# Refining a minibinder against a DUF4440 protein

Our target was a DUF4440 domain-containing protein from Bacteroidota, possibly a single domain of a longer chain. Its binding site combined a helix, several strands and nearby loops, with acidic side chains lying among hydrophobic and aromatic ones.

Target sequence: MITKNDILTLENQLYEAMKSSNLQILDKLLHNDLLFIVPSGETITKEMDLETYRNGNLKIVELIPTVEQLNIIDDLAVITLKMKLKGNYNSQPFEAQYRYIRFWKNFSDGIKVVGGSGISI

We began with this 64-residue helical minibinder: SVKSFVAFAMLILSKERYRKVREEADKEYEKETGGKKAPKVISFEKGKAYLEAIAKYALKELNK

Every structure and binding effect described here was computed, and none was measured. All mutations were in the binder, and each design was built from the best design so far and compared with it.

## 1. p.Tyr18Lys

We started in helix 2 with p.Tyr18Lys, which was predicted to be very harmful. The tyrosine had rested against target Ser40 and Glu42, hydrogen bonding to the latter. With lysine, the binder could not be placed reliably. A positive charge might seem a natural partner for glutamate, but it apparently could not replace the ring and its hydroxyl.

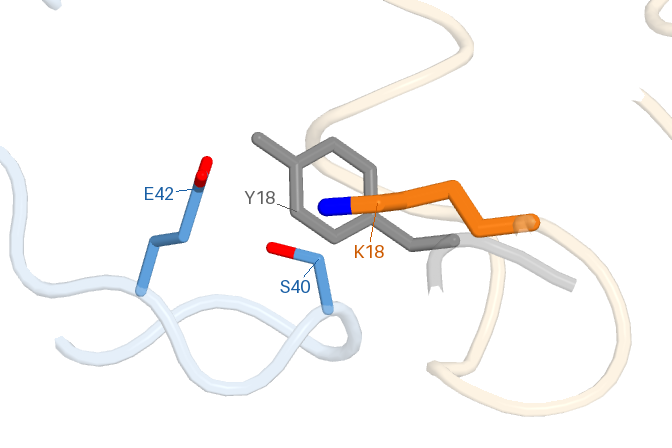
The p.Tyr18Lys mutation, with the old side chain in gray, the new one in orange, and target Ser40 and Glu42 in blue. Here and below, any dashes link polar atoms that lie close in one sampled model; the text goes by what most predictions agree on, which may be fewer bonds.

## 2. p.Ser4Leu, p.Leu11Met, p.Tyr18Leu and p.Ile42Lys

Together, p.Ser4Leu, p.Leu11Met, p.Tyr18Leu and p.Ile42Lys greatly reduced predicted binding. Binder Ser4 and Tyr18 had supplied hydrogen bonds, while Leu11 and Ile42 had touched target Val38 and Met48, respectively. No trustworthy complex emerged, and we could not single out one mutation as the cause.

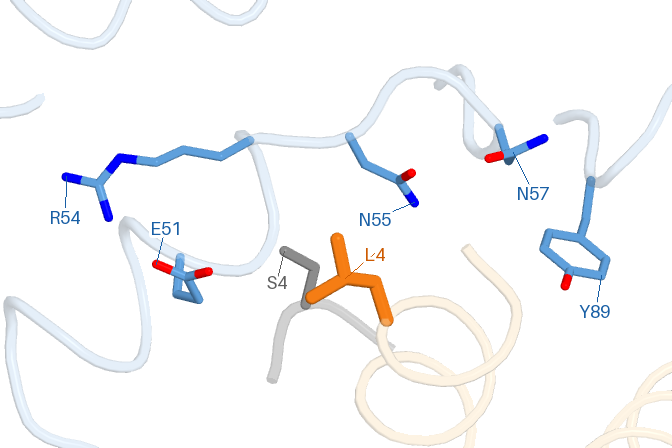
The p.Ser4Leu site, with target Glu51, Asn55 and Tyr89.

## 3. p.Leu11Lys

In helix 1, p.Leu11Lys was predicted to stabilize the complex. Leucine had simply leaned on target Val38. Lysine kept that contact and reached further across the target, touching Ile44, forming a salt bridge with Asp49 and hydrogen bonding to Thr52. Its long carbon stem probably suited the hydrophobic patch while delivering a charge to the polar residues beyond. We carried this mutation forward.

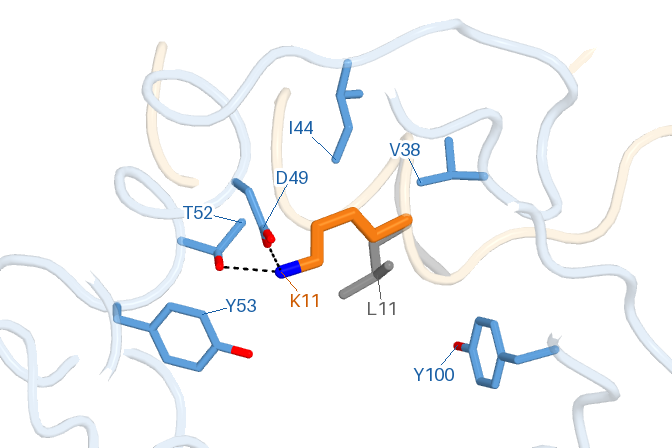
The p.Leu11Lys site, among target Val38, Ile44, Asp49 and Thr52.

## 4. p.Ser4Gln

The design with p.Ser4Gln, early in helix 1, was expected to be a weaker binder. Serine had hydrogen bonded to target Tyr89 and the Glu51 backbone. Glutamine instead reached the target backbone at Thr52, Arg54, Asn57 and Leu58, while binder Phe5 and Phe8 each lost a contact with target Tyr89. The longer side chain may have gained its bonds by pulling the helix out of position.

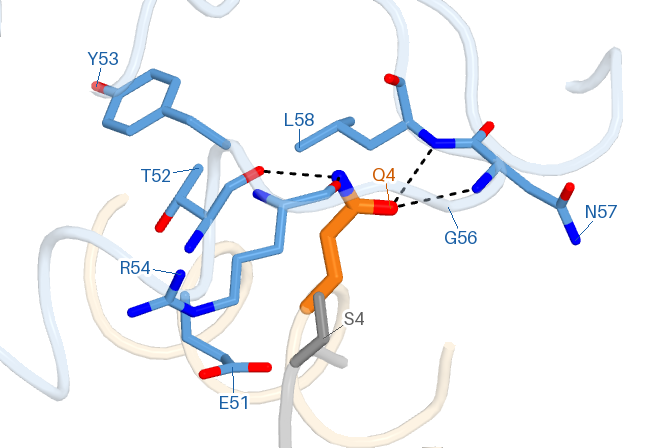
The p.Ser4Gln site, beside target Glu51, Thr52, Arg54, Asn57 and Leu58.

## 5. p.Gly47Asn

With p.Gly47Asn, predicted binding was essentially unchanged. Neither residue at this loop position made a lasting contact with the target, and we kept glycine.

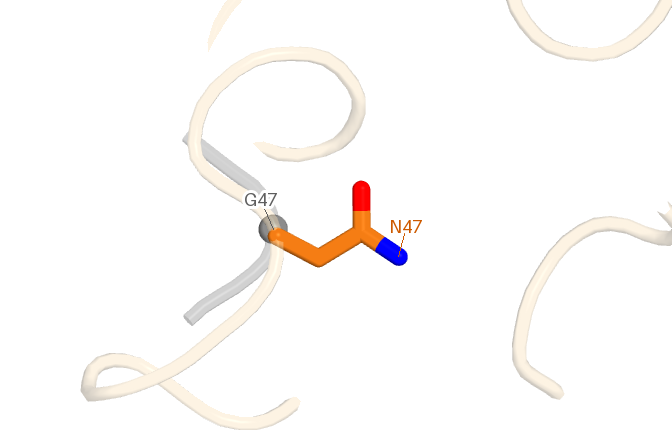
The p.Gly47Asn site, with no target residue near enough to draw.

## 6. p.Ile12Glu

At the end of helix 1, p.Ile12Glu was predicted to destabilize the complex severely. Isoleucine had nestled against target Phe94 and Tyr98, its backbone hydrogen bonding to the latter. The glutamate design had no dependable placement, plausibly because burying a charge against aromatic rings costs it favorable interactions with water.

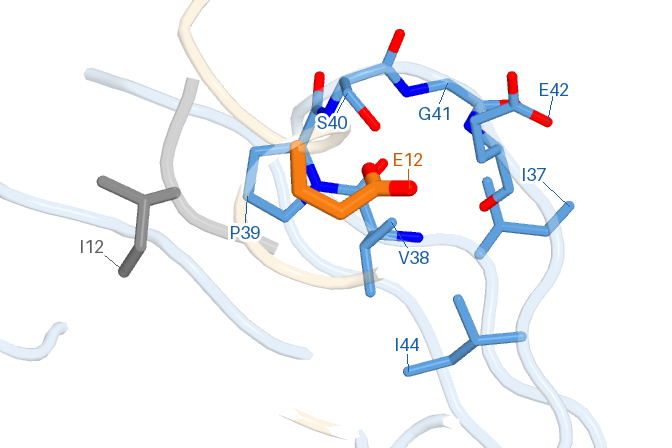
The p.Ile12Glu variant laid onto the earlier pose, with target Val38, Pro39, Ser40 and Glu42.

## 7. p.Asn63Ser

Predicted binding improved with p.Asn63Ser, in helix 3. Asparagine had hydrogen bonded to target Gln92, which serine only grazed. Elsewhere, binder Met10 lost its contact with target Met48, and binder Lys11 its bond to target Thr52. These losses did not explain the gain, but this became the best design so far.

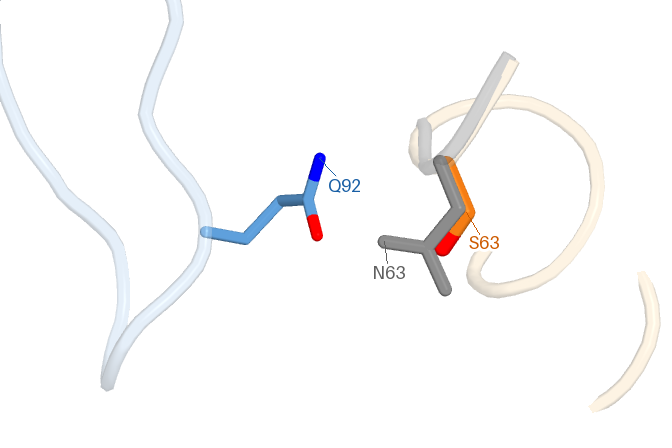
The p.Asn63Ser site, next to target Gln92.

## 8. p.Ala7Gly

Back in helix 1, p.Ala7Gly was predicted to be harmful. Alanine had brushed target Met48, Glu51 and Thr52; glycine brushed only Thr52, and binder Ser4 and Phe8 lost some packing. Glycine also tends to loosen helices, so the missing methyl group may have mattered for both shape and fit.

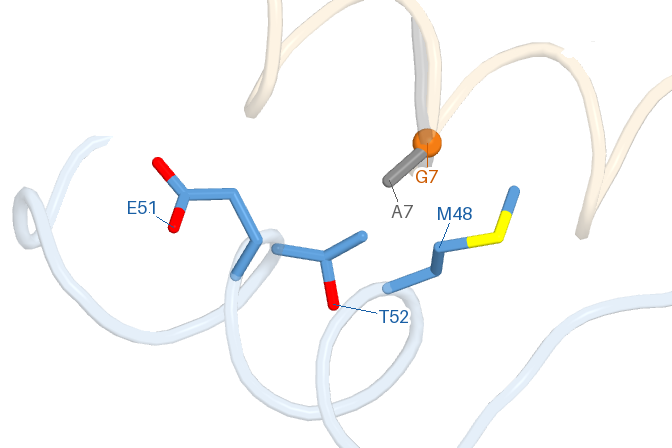
The p.Ala7Gly site, facing target Met48, Glu51 and Thr52.

## 9. p.Arg22Tyr

The helix 2 mutation p.Arg22Tyr was expected to give a much weaker binder. Arginine had formed a salt bridge with target Glu42, which neutral tyrosine could not reproduce. No convincing bound arrangement remained, suggesting that this charge pair helped anchor the helix.

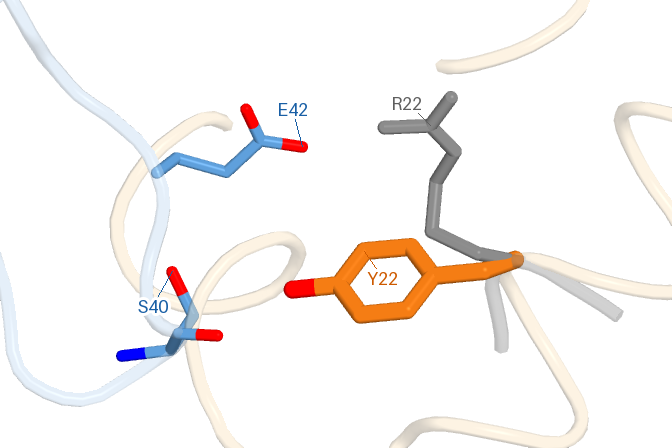
The p.Arg22Tyr variant laid onto the earlier pose, with target Ser40 and Glu42.

## 10. p.Met10Leu, p.Lys15Ala, p.Glu45Lys and p.Ser63Ala

The combination of p.Met10Leu, p.Lys15Ala, p.Glu45Lys and p.Ser63Ala was predicted to be helpful. The mutated positions behaved much as before. Binder Leu10 kept the backbone bonds to target Ser40 and the packing against Glu42, and binder Ala15 kept the backbone bond to target Pro39. Lys45, in a binder loop, had no regular partner, while Ala63 just skimmed target Gln92.

New packing appeared elsewhere, between binder Ala7 and target Thr52, and between binder Ile42 and target Glu42. The binder may have settled more snugly, though no single mutation could take the credit. All four were carried forward.

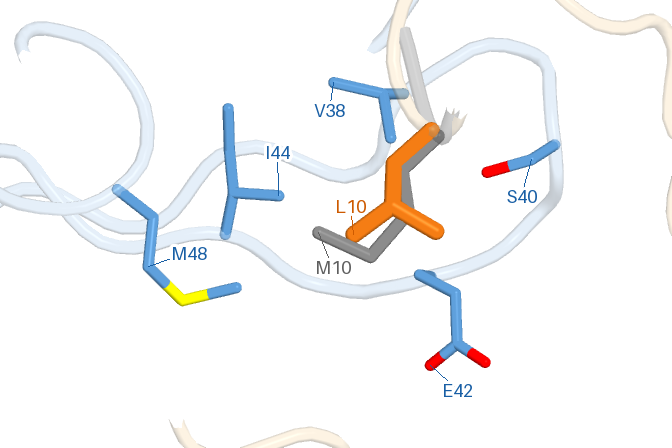
The p.Met10Leu site, with target Ser40, Glu42, Ile44 and Met48.

## 11. p.Phe5Leu

In helix 1, p.Phe5Leu was predicted to be harmless, with no clear gain. Leucine preserved both the packing and the backbone hydrogen bond with target Tyr89, so an aromatic ring seemed optional here. We retained phenylalanine.

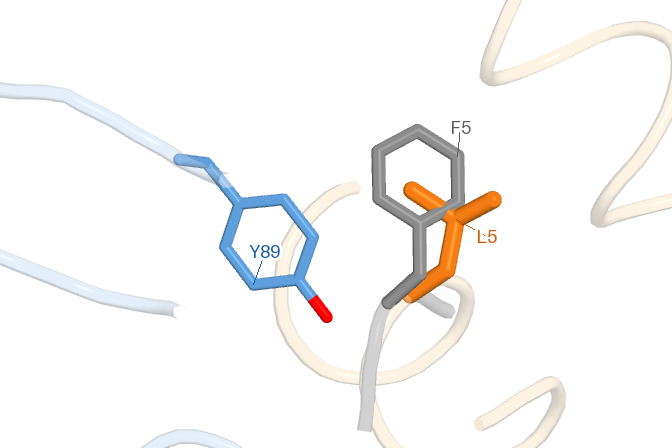
The p.Phe5Leu site, beside target Tyr89.

## 12. p.Phe44Tyr

Adding a hydroxyl through p.Phe44Tyr reduced predicted binding. Either ring, projecting from a binder loop, lay against target Met48 and Glu51, so the contacts offered no clear explanation.

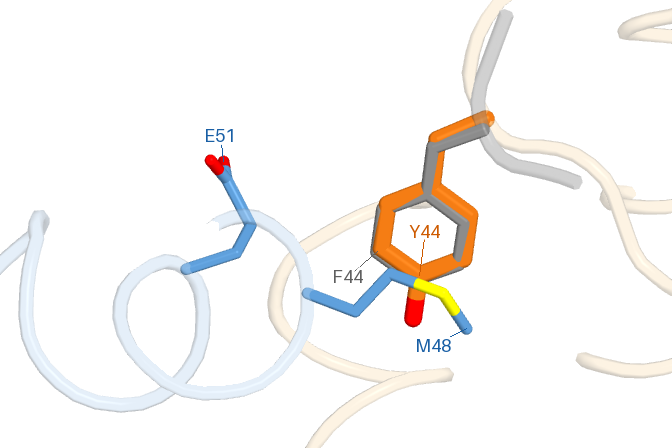
The p.Phe44Tyr site, with target Met48 and Glu51.

## 13. p.Lys11Tyr

The mutation p.Lys11Tyr was predicted to destabilize the complex. Tyrosine still covered target Val38 and Ile44, but a hydrogen bond replaced the salt bridge to Asp49. The bonds that lysine made to target Thr52 and Tyr53 in the best design so far also disappeared. Taken with the original leucine, this suggested that the position benefited from a charged tip as well as packing.

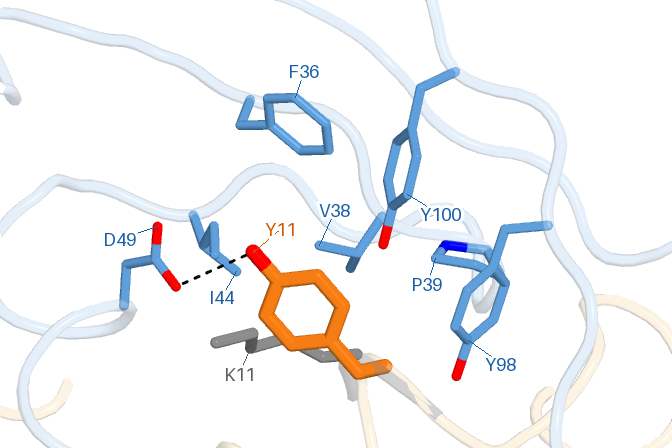
The p.Lys11Tyr site, among target Val38, Ile44, Asp49 and Tyr98.

## 14. p.Leu10Lys

One residue earlier, p.Leu10Lys sharply reduced predicted binding. Lysine kept the backbone bonds to target Ser40 and even added a salt bridge with Glu42. However, binder Ser4 and Phe5 lost their hydrogen bonds to target Tyr89, and the start of the helix picked up target Arg54 and Asn55. The new charge pair may have come at the price of a poorly seated helix.

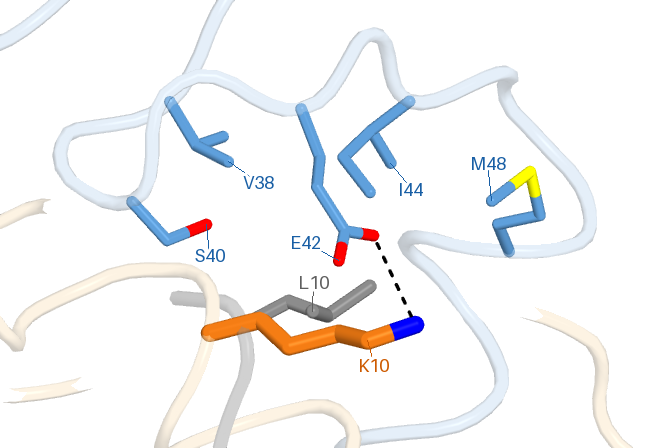
The p.Leu10Lys site, with target Ser40, Glu42, Ile44 and Met48.

## 15. p.Lys11Gln, p.Leu13Phe, p.Ala15Leu and p.Ile42Arg

A design combining p.Lys11Gln, p.Leu13Phe, p.Ala15Leu and p.Ile42Arg was expected to be a far weaker binder. Binder positions 11, 13 and 15 lost all their consistent contacts, including those with target Asp49, Ser40 and Pro39, and the new arginine only grazed target Met48. Binder Arg22 lost its salt bridge too. The disruption was widespread and could not be traced to one mutation.

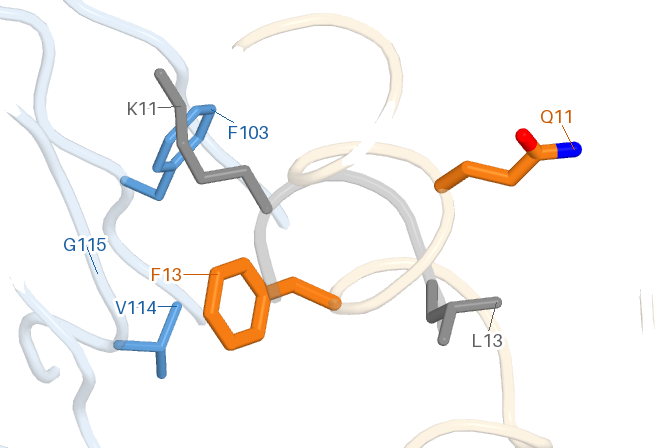
The p.Lys11Gln and p.Leu13Phe sites, with the old binder laid onto the new pose, and target Phe103, Val114 and Gly115.

## 16. p.Ala15Gln

In helix 2, p.Ala15Gln left predicted binding about the same. Glutamine added a contact with target Ser40 and kept the backbone bond to Pro39, as lysine and alanine had. The main chain appeared to do the work here, and alanine stayed.

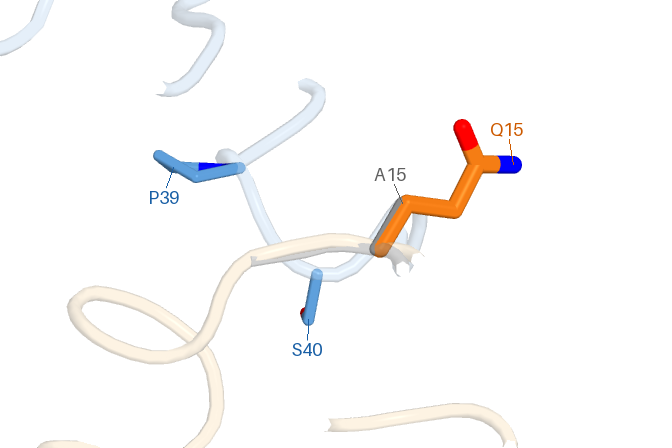
The p.Ala15Gln site, next to target Pro39 and Ser40.

## 17. p.Ala63Leu

Near the binder's C-terminus, p.Ala63Leu was predicted to be neutral. Leucine made fuller contact with target Gln92 than alanine had, but as with the original asparagine, engaging that residue seemed to offer little. We kept alanine.

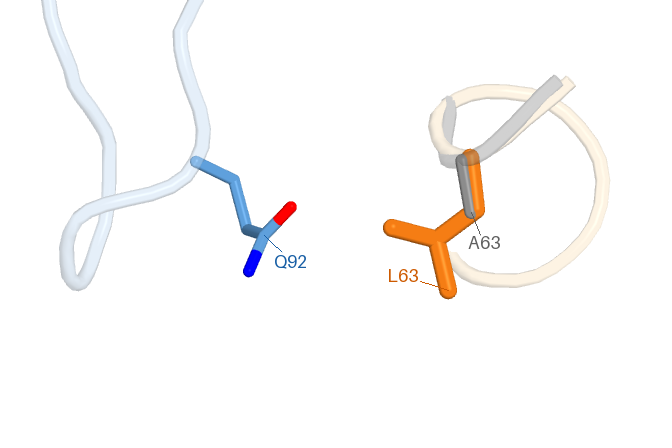
The p.Ala63Leu site, beside target Gln92.

## 18. p.Ser4Glu, p.Leu13Tyr, p.Arg22Tyr and p.Phe44Tyr

Jointly, p.Ser4Glu, p.Leu13Tyr, p.Arg22Tyr and p.Phe44Tyr were predicted to be highly harmful. The binder's position was too uncertain for us to read its contacts. Removing the salt bridge to target Glu42 was a likely contributor, since p.Arg22Tyr alone had greatly reduced predicted binding.

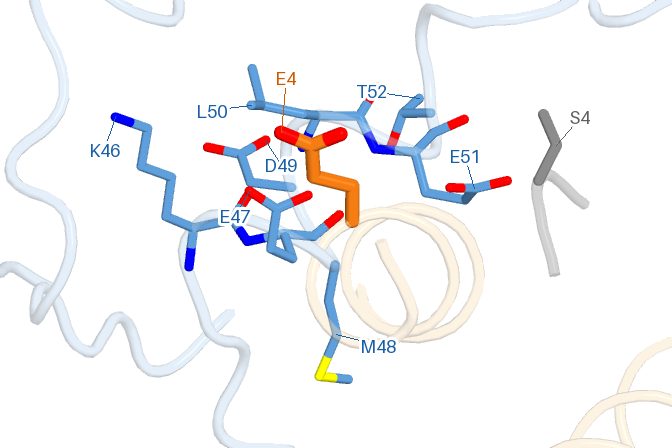
The p.Ser4Glu site, with the variant laid onto the earlier pose, and target Met48, Asp49, Glu51 and Thr52.

## 19. p.Leu13Tyr

On its own, p.Leu13Tyr made little difference to predicted binding. This loop residue held target Ser40 through a bond between backbones, which tyrosine preserved. Its side chain seemed to matter little, and leucine remained.

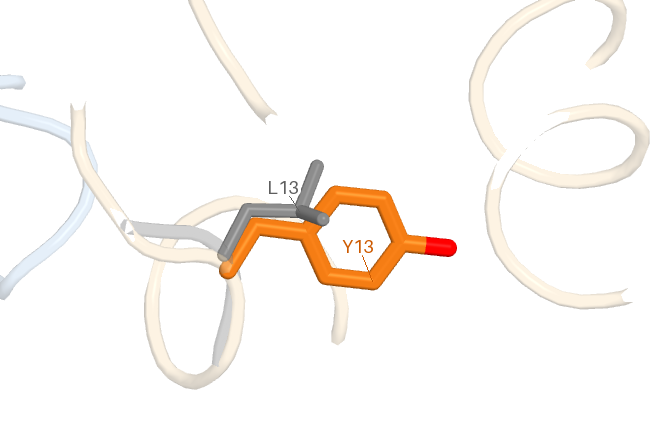
The p.Leu13Tyr site, with no target residue near enough to draw.

## What the target asked of a binder

The overall best was design 10, carrying p.Met10Leu, p.Leu11Lys, p.Lys15Ala, p.Glu45Lys and p.Asn63Ala relative to the start. Its interface was modelled with confidence, and it was expected to be a far stronger binder than the starting design.

Its sequence was: SVKSFVAFALKILSAERYRKVREEADKEYEKETGGKKAPKVISFKKGKAYLEAIAKYALKELAK

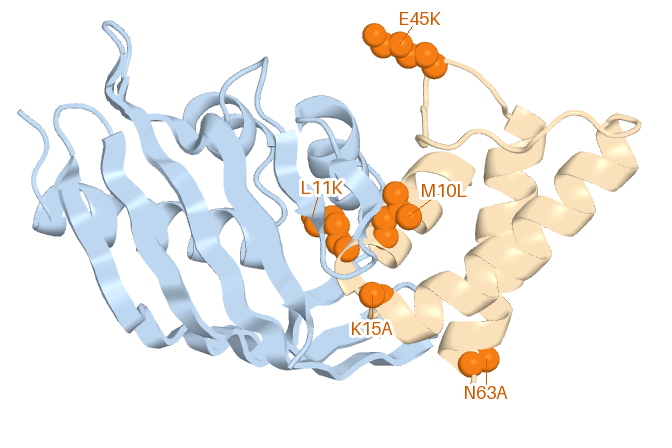
The whole final complex, with the target in pale blue, the binder in pale orange and the changed side chains as orange spheres.

The predictions favored an interface built on binder helix 1. Lysine suited position 11, crossing target Val38 and Ile44 to reach Asp49. Hydrophobic residues suited positions 10 and 12, while a small serine at 4 and alanine at 7 fitted against the target's helix. Binder Phe8, never varied, lay against target Leu58, Tyr89 and Phe94. Beyond that helix, the favored design held target Glu42 with Tyr18 and Arg22, and covered target Met48 with Phe44.

Binder positions 13 and 15, which bonded through their backbones, tolerated the single substitutions tried, as did 5 and 47, and position 63 needed no hydrogen bond. The predictions argued against lysine at 10, glutamate at 12, glutamine at 4, glycine at 7, tyrosine at 11 or 44, and giving up either Tyr18 or Arg22. Above all, they favored new polar contacts that left the rest of the interface seated.